Biochemist: The target is a DUF458 domain-containing protein.

Target sequence: MKKINLEEVRDFIEAQTFESKIYIGCDSERIRIGQDWYADYVMAIVVHINGNNGCKIFGEVARERDYDQKKNKPRYRLMNEVYKVSDLYLKLADILEDRAVEVHLDINPDEMFGSNCVIHEAIGYIRGTCNVIPMVKPNAFAASYAAGKFKTLGDRKVG

Starting minibinder: SRKMTAVSFVKLIYRMVFGEMKDEIDDFVDDFLKDPDSLTTEEFVDDFEELLKKEDPDVSIEYN

Folding the sequences together gives this model.
Amino acid sequence: MKKINLEEVRDFIEAQTFESKIYIGCDSERIRIGQDWYADYVMAIVVHINGNNGCKIFGEVARERDYDQKKNKPRYRLMNEVYKVSDLYLKLADILEDRAVEVHLDINPDEMFGSNCVIHEAIGYIRGTCNVIPMVKPNAFAASYAAGKFKTLGDRKVG
Amino acid sequence: SRKMTAVSFVKLIYRMVFGEMKDEIDDFVDDFLKDPDSLTTEEFVDDFEELLKKEDPDVSIEYN
């Protein structure tokens, strides 16, 4: 089973103008197999193709053992989402310089018991590794971003 | 389940492409979940790509 081909991603991004925007995100789904818990981490890199009115999407699912014993407080799994996004960013960092990049995390502050601590840790890690402030749930940044993104796509994609 | 993993995947992509979760993605997922055995995961992702192409015909997905 193949993962996101980072050489293919690099080649594709390098072929785009610097007006193209890059999005890196991770989410997870917890599954039980026998007596053990696993997490499927879904990862995606979205490249908005400026001037071509399209998006190129690279995606991957990775399954790992989930050691978190508190099913409704999934700190272990959520921090792994953070680590996976940061790892993708760092492996592409040299070509992402001078480009608009957004990082998307599936962290819902309202659902996390002790969620301020986890969210501050996640934000701090992404700021420290990717030099961006990540987009999180619920939709404060998403609403502002959606207005800008749909305007860009709509203006360029009407065809 | 593997089908919920596919749902998580399409929702993540939809959010990153459009920046919001419109009713059409919720309806799309709900229709799948009513009868998930009617489609393979590959067919579900193919149907999702067609959903995206309704707003952006040049979208392409490379799924591993």

Structural biologist: All structures and effects here are a model's predictions, plausible but unmeasured.

Biochemist: What does S8I+L12M do to the binder?

Structural biologist: S8 hydrogen-bonds to target E29, and L12 lies against target G25, C26, D27 and V42. Changing these first-helix residues together is predicted to be damaging. The variant cannot be placed reliably, so contacts offer no explanation, and the start remains our reference.

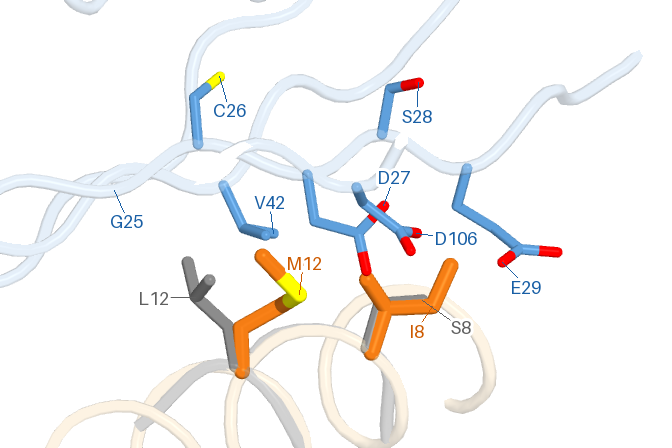
S8I+L12M overlaid on the earlier pose near target D27, E29 and V42, with old side chains gray, new ones orange and target residues blue. These views use one predicted model apiece and draw its polar contacts as dashes; the text follows the consensus of the predictions, so the two can differ.

Biochemist: And A6L+D58G+Y63F?

Structural biologist: A6 has no stable contact, loop residue D58 touches target N53, and strand residue Y63 meets target V61. The step is computed to be strongly favorable and becomes the reference. L6 stays uninvolved, G58 makes a backbone hydrogen bond with target C55, and F63 adds target G59. Glycine's flexibility may ease strand pairing, though its effect isn't isolated.

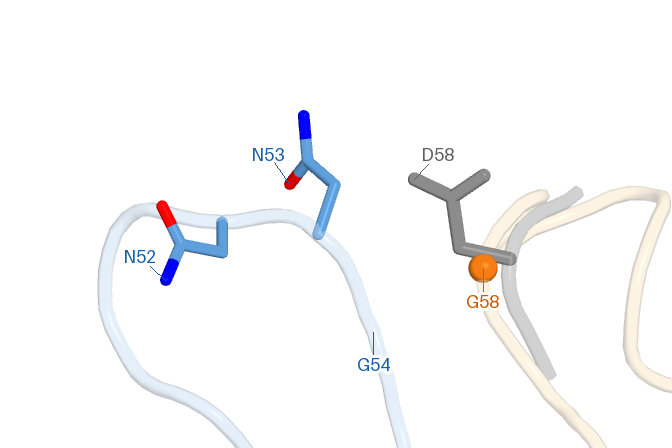
D58G beside target N52, N53 and G54.

Biochemist: What about M4S+G58D+E62D?

Structural biologist: M4 touches target E29 and G58 bonds to target C55, while E62 salt-bridges target K56 and touches F58. This is predicted to be damaging. S4 keeps its contact, but D58 loses the backbone bond and D62 loses both side-chain partners, perhaps because aspartate is too short.

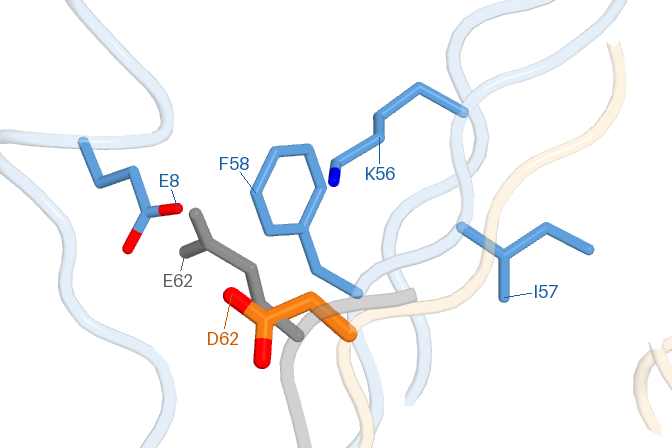
E62D near target E8, K56 and F58.

Biochemist: How does S8I+E55R fare?

Structural biologist: S8 bonds to target E29, and E55, in the third helix, has no lasting contact. The pair is predicted to be advantageous and is carried forward. I8 rests on target D27, E29 and V42, while R55 grazes target N52. Broader packing or the charge reversal could be responsible.

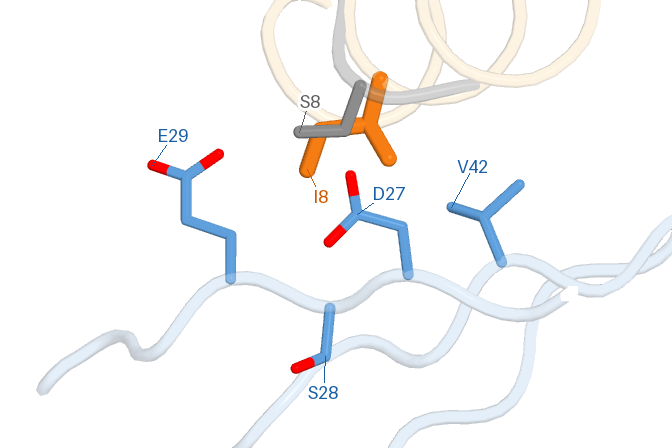
S8I against target D27, E29 and V42.

Biochemist: What happens with M16Q+S60Q+E62L?

Structural biologist: M16 contacts target Y23 and H104, while S60 and E62 pair with the target backbone at C55, I57 and G59. The result is computed to be highly unfavorable. The binder shifts, Q16 leaves Y23, and both the salt bridge to target K56 and part of the pairing disappear. Any of these losses could contribute.

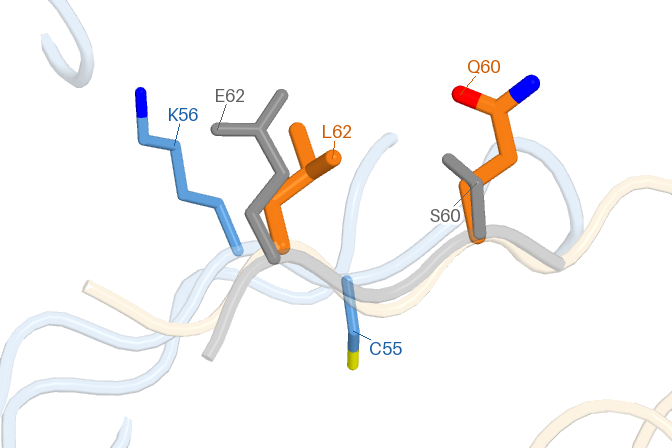
S60Q+E62L near target C55 and K56, with the old binder overlaid on the new pose.

Biochemist: And I8R+K11G+F18R?

Structural biologist: I8 covers target D27, E29 and V42, K11 salt-bridges target D106, and F18 touches target C55. These changes are predicted to be severely damaging. R8 gains salt bridges to D27 and E29, but G11 and R18 lose their partners, and binder V17 leaves target Y23, V46 and H48. The new charge pairs apparently cannot compensate, and glycine may weaken the helix.

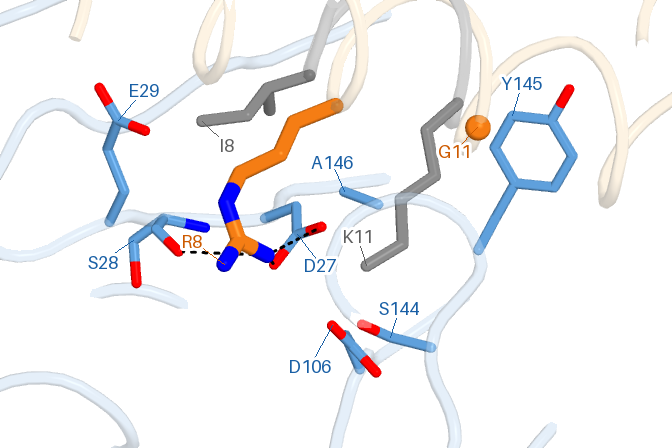
I8R+K11G near target D27, E29, D106 and Y145.

Biochemist: What about L12M alone?

Structural biologist: L12 now sits on target G25, C26, V42 and A44. Methionine is computed to be favorable and joins the reference. It trades A44 for target D27, and binder T5 and F9 gain contacts, so its flexible chain may fit better. The reference now holds both changes from the first step, suggesting their effect depends on the surrounding sequence.

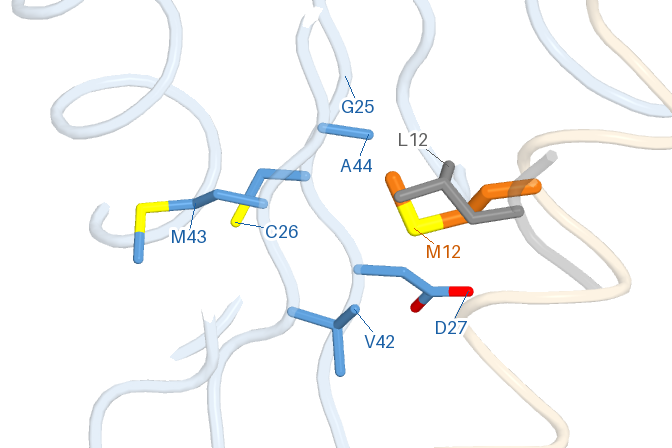
L12M over target G25, C26, D27 and V42.

Biochemist: And S1Q?

Structural biologist: The backbone of S1 hydrogen-bonds to target E29. Glutamine is predicted to be tolerated, with no real gain, so the reference stands. Q1 only brushes target I31, D40 and R63, suggesting this terminal side chain matters little.

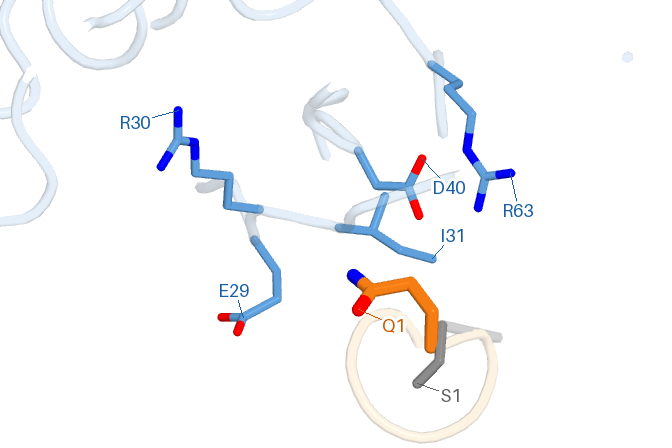
S1Q near target E29, I31, D40 and R63.

Biochemist: What does M12N+E62F do?

Structural biologist: M12 covers target G25 through D27 and V42, while E62 bridges to target K56 and pairs with the target strand. The combination is computed to be very unfavorable. The binder moves, N12 meets target F141 instead, and F62 loses the bridge and backbone bonds. Both helix and strand seem to lose their anchoring.

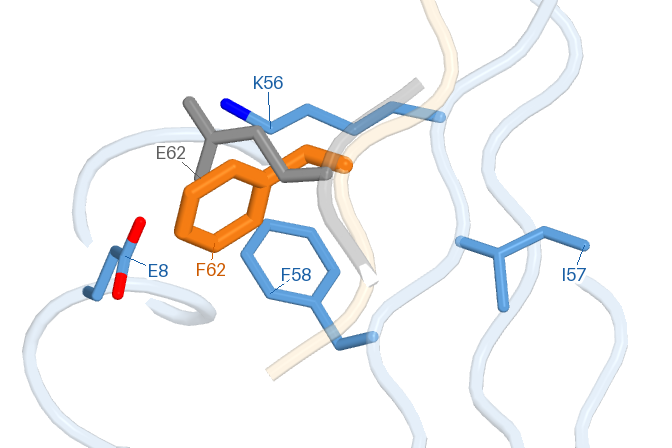
E62F near target K56 and F58, with the old binder overlaid on the new pose.

Biochemist: How about T5S?

Structural biologist: T5, in the first helix, contacts target D40, V42 and V61. Serine is predicted to be damaging. It hydrogen-bonds to D40 and keeps V61 but loses V42, so threonine's methyl group probably supplies useful packing.

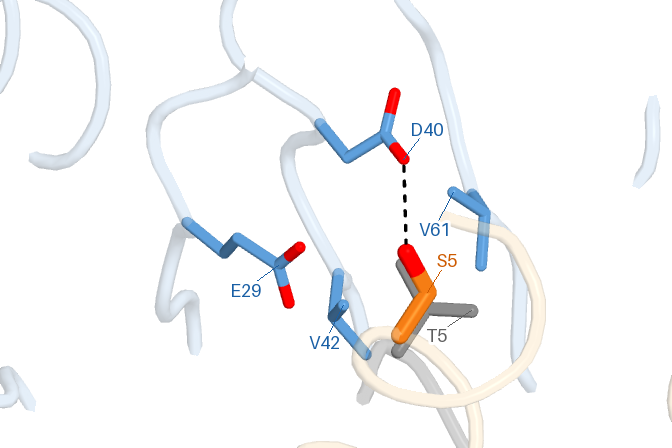
T5S beside target D40, V42 and V61.

Biochemist: And M16T+R55H+D56Y?

Structural biologist: M16 lies against target Y23, V46 and H104, and R55 grazes target N52. Loop residue D56 touches N52 and hydrogen-bonds to the backbone of target G54. This step is computed to be strongly unfavorable. T16 retains only Y23, and H55 and Y56 make no stable contact, so lost packing and a released loop may share the blame.

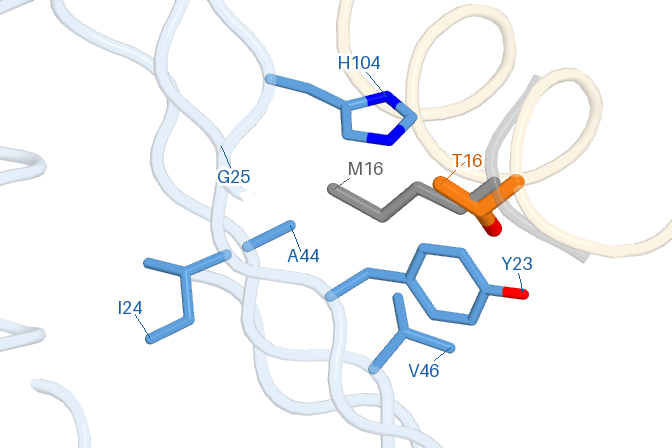
M16T near target Y23, V46 and H104.

Biochemist: What comes of F9S+M12V?

Structural biologist: F9 rests on target V42, I57 and G59, and M12 on target G25 through D27 and V42. Replacing both is predicted to be very damaging. S9 hardly reaches the target, and V12 keeps only D27 and V42. The smaller side chains probably leave this largely nonpolar surface poorly covered.

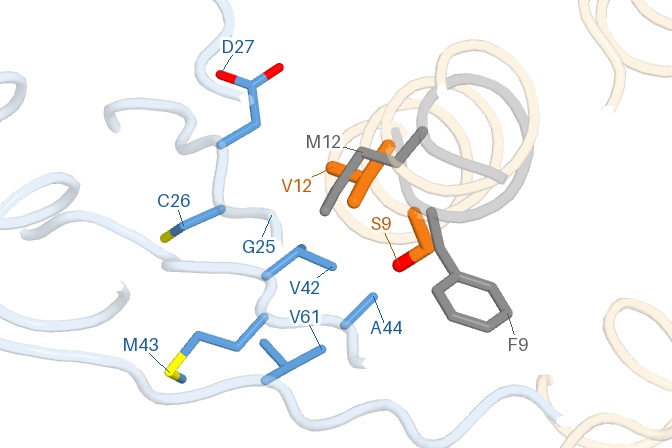
F9S+M12V over target G25, D27, V42 and V61.

Biochemist: And E62M?

Structural biologist: E62 salt-bridges target K56 and touches F58, near the like-charged target E8. This change alone is computed to be highly unfavorable. M62 keeps the packing and backbone bonds but loses the bridge, and several helix contacts lapse. Charge pairing likely matters here.

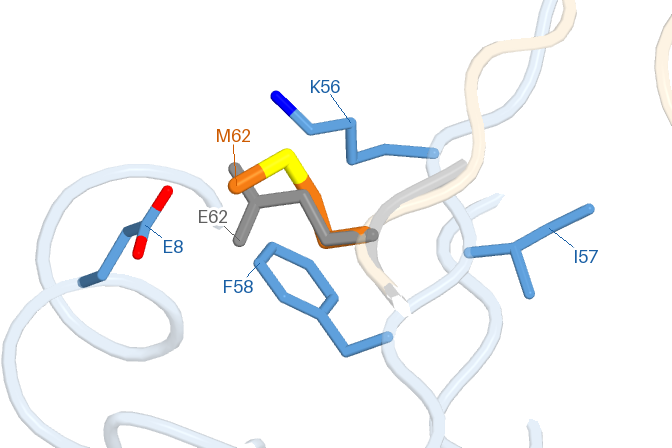
E62M beside target E8, K56 and F58.

Biochemist: How does F9N+M12E compare?

Structural biologist: F9 and M12 share target V42 and extend to target I57 and G25, respectively. The pair is predicted to be severely damaging, and no dependable binding arrangement emerges. Burying polar groups there is probably costly, and target D27 might repel E12.

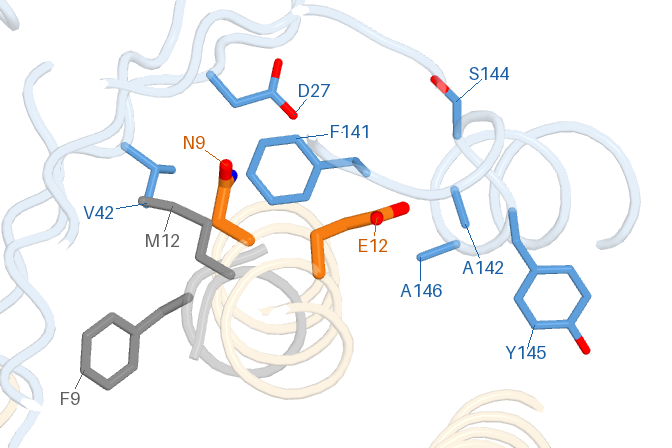
F9N+M12E with target D27, V42, F141 and Y145.

Biochemist: What about M16E+F18L+I61E?

Structural biologist: M16 meets target Y23, V46 and H104, F18 meets target C55, and I61 meets target I57. Together the changes are computed to be strongly unfavorable. The binder's placement becomes uncertain, plausibly because charges replace hydrophobic contacts.

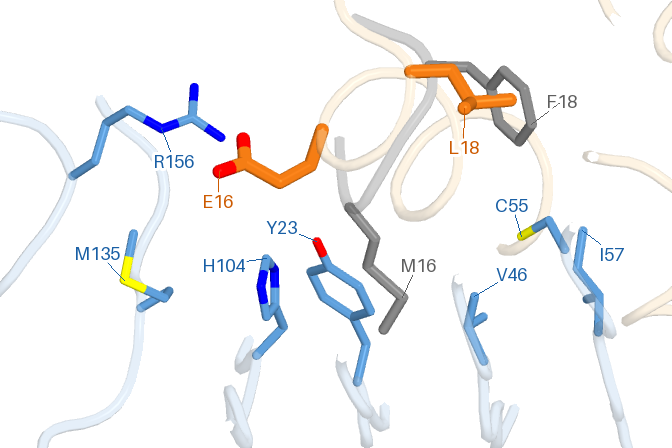
M16E+F18L overlaid on the earlier pose near target Y23, V46, C55 and H104.

Biochemist: And M16F+N64Y?

Structural biologist: M16 occupies that same patch, while N64 touches target K2 and bonds to the target backbone at K3 and G59. This is predicted to be very damaging. F16 adds target I24 and G25, and Y64 adds target I4, but the K3 bond goes and binder V17 leaves target Y23 and H48. The rings may crowd their neighbors.

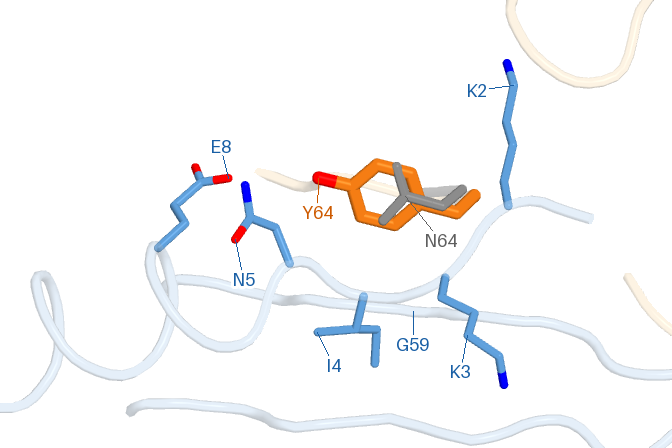
N64Y beside target K2, K3, I4 and G59.

Biochemist: What does R15E+R55E give?

Structural biologist: R15 lies against target K137 despite their like charges, and R55 skims target N52. The reversals are computed to be highly unfavorable. E15 gains a salt bridge to K137, yet E55 has no stable partner, and binder M12 and V17 lose some packing. The contacts don't clearly explain so large an effect.

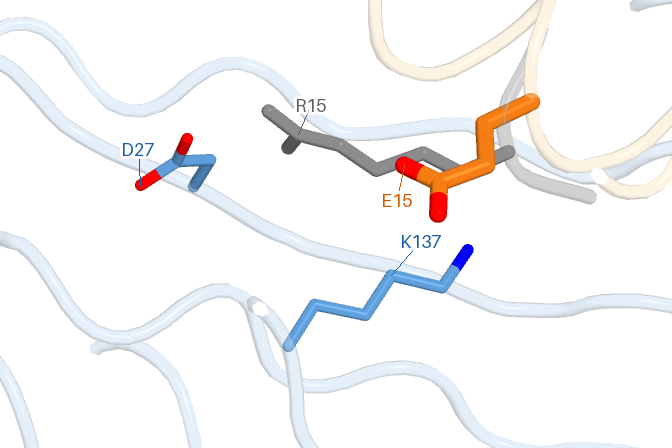
R15E near target D27 and K137.

Biochemist: And E62K?

Structural biologist: E62 pairs with target K56, close to target E8. Lysine is predicted to be tolerated, about level with the reference, which keeps E62. K62 bridges to E8 instead and preserves the backbone bonds, suggesting either charge serves if it reaches a partner.

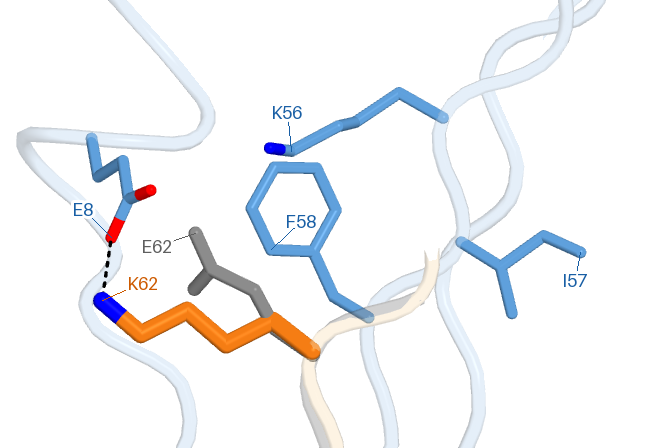
E62K near target E8 and K56.

Biochemist: What about V17S?

Structural biologist: V17, ending the first helix, contacts target Y23, H48 and C55. Serine is computed to be unfavorable. It offers only a hydrogen bond to H48, which probably cannot replace valine's nonpolar packing.

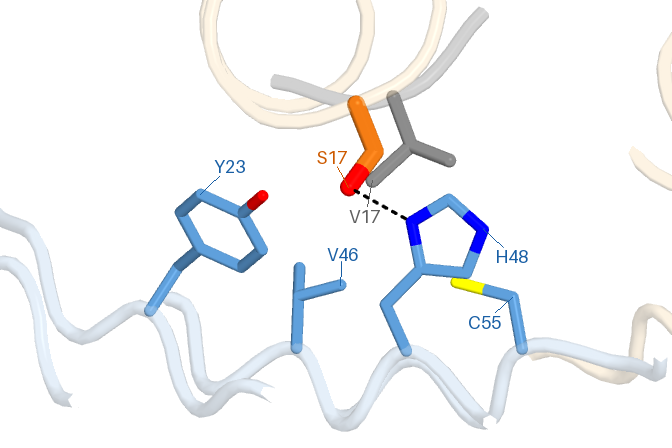
V17S among target Y23, H48 and C55.

Biochemist: Which design ranks highest?

Structural biologist: The reference carrying A6L+S8I+L12M+E55R+D58G+Y63F, a set predicted to be strongly advantageous over the start.

Its sequence: SRKMTLVIFVKMIYRMVFGEMKDEIDDFVDDFLKDPDSLTTEEFVDDFEELLKKRDPGVSIEFN

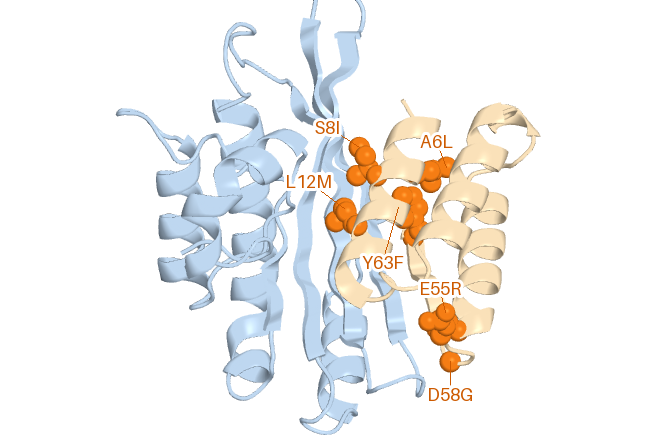
The final complex, with the target pale blue, the binder pale orange and side chains differing from the start as orange spheres.

Biochemist: So what does this target want from a binder?

Structural biologist: The predictions favor a helix with a nonpolar face against the target's sheet, plus a strand paired with the target backbone at C55, I57 and G59. On the helix, T5, I8, aromatic F9 and flexible M12 gather around target V42, while M16 and V17 cover the patch around target Y23. Single changes support threonine over serine at 5, methionine over leucine at 12 and valine over serine at 17.

Binder position 62 favors a long charged side chain, either glutamate for target K56 or lysine for target E8. Glycine at 58, phenylalanine at 63 and arginines at 15 and 55 also appear suitable, though the evidence comes from combined changes.

The predictions argue against small or charged replacements on the helix's nonpolar face, a hydrophobic residue at 62 and disrupted strand pairing. They also discourage adding a salt bridge or a larger ring at the expense of existing packing.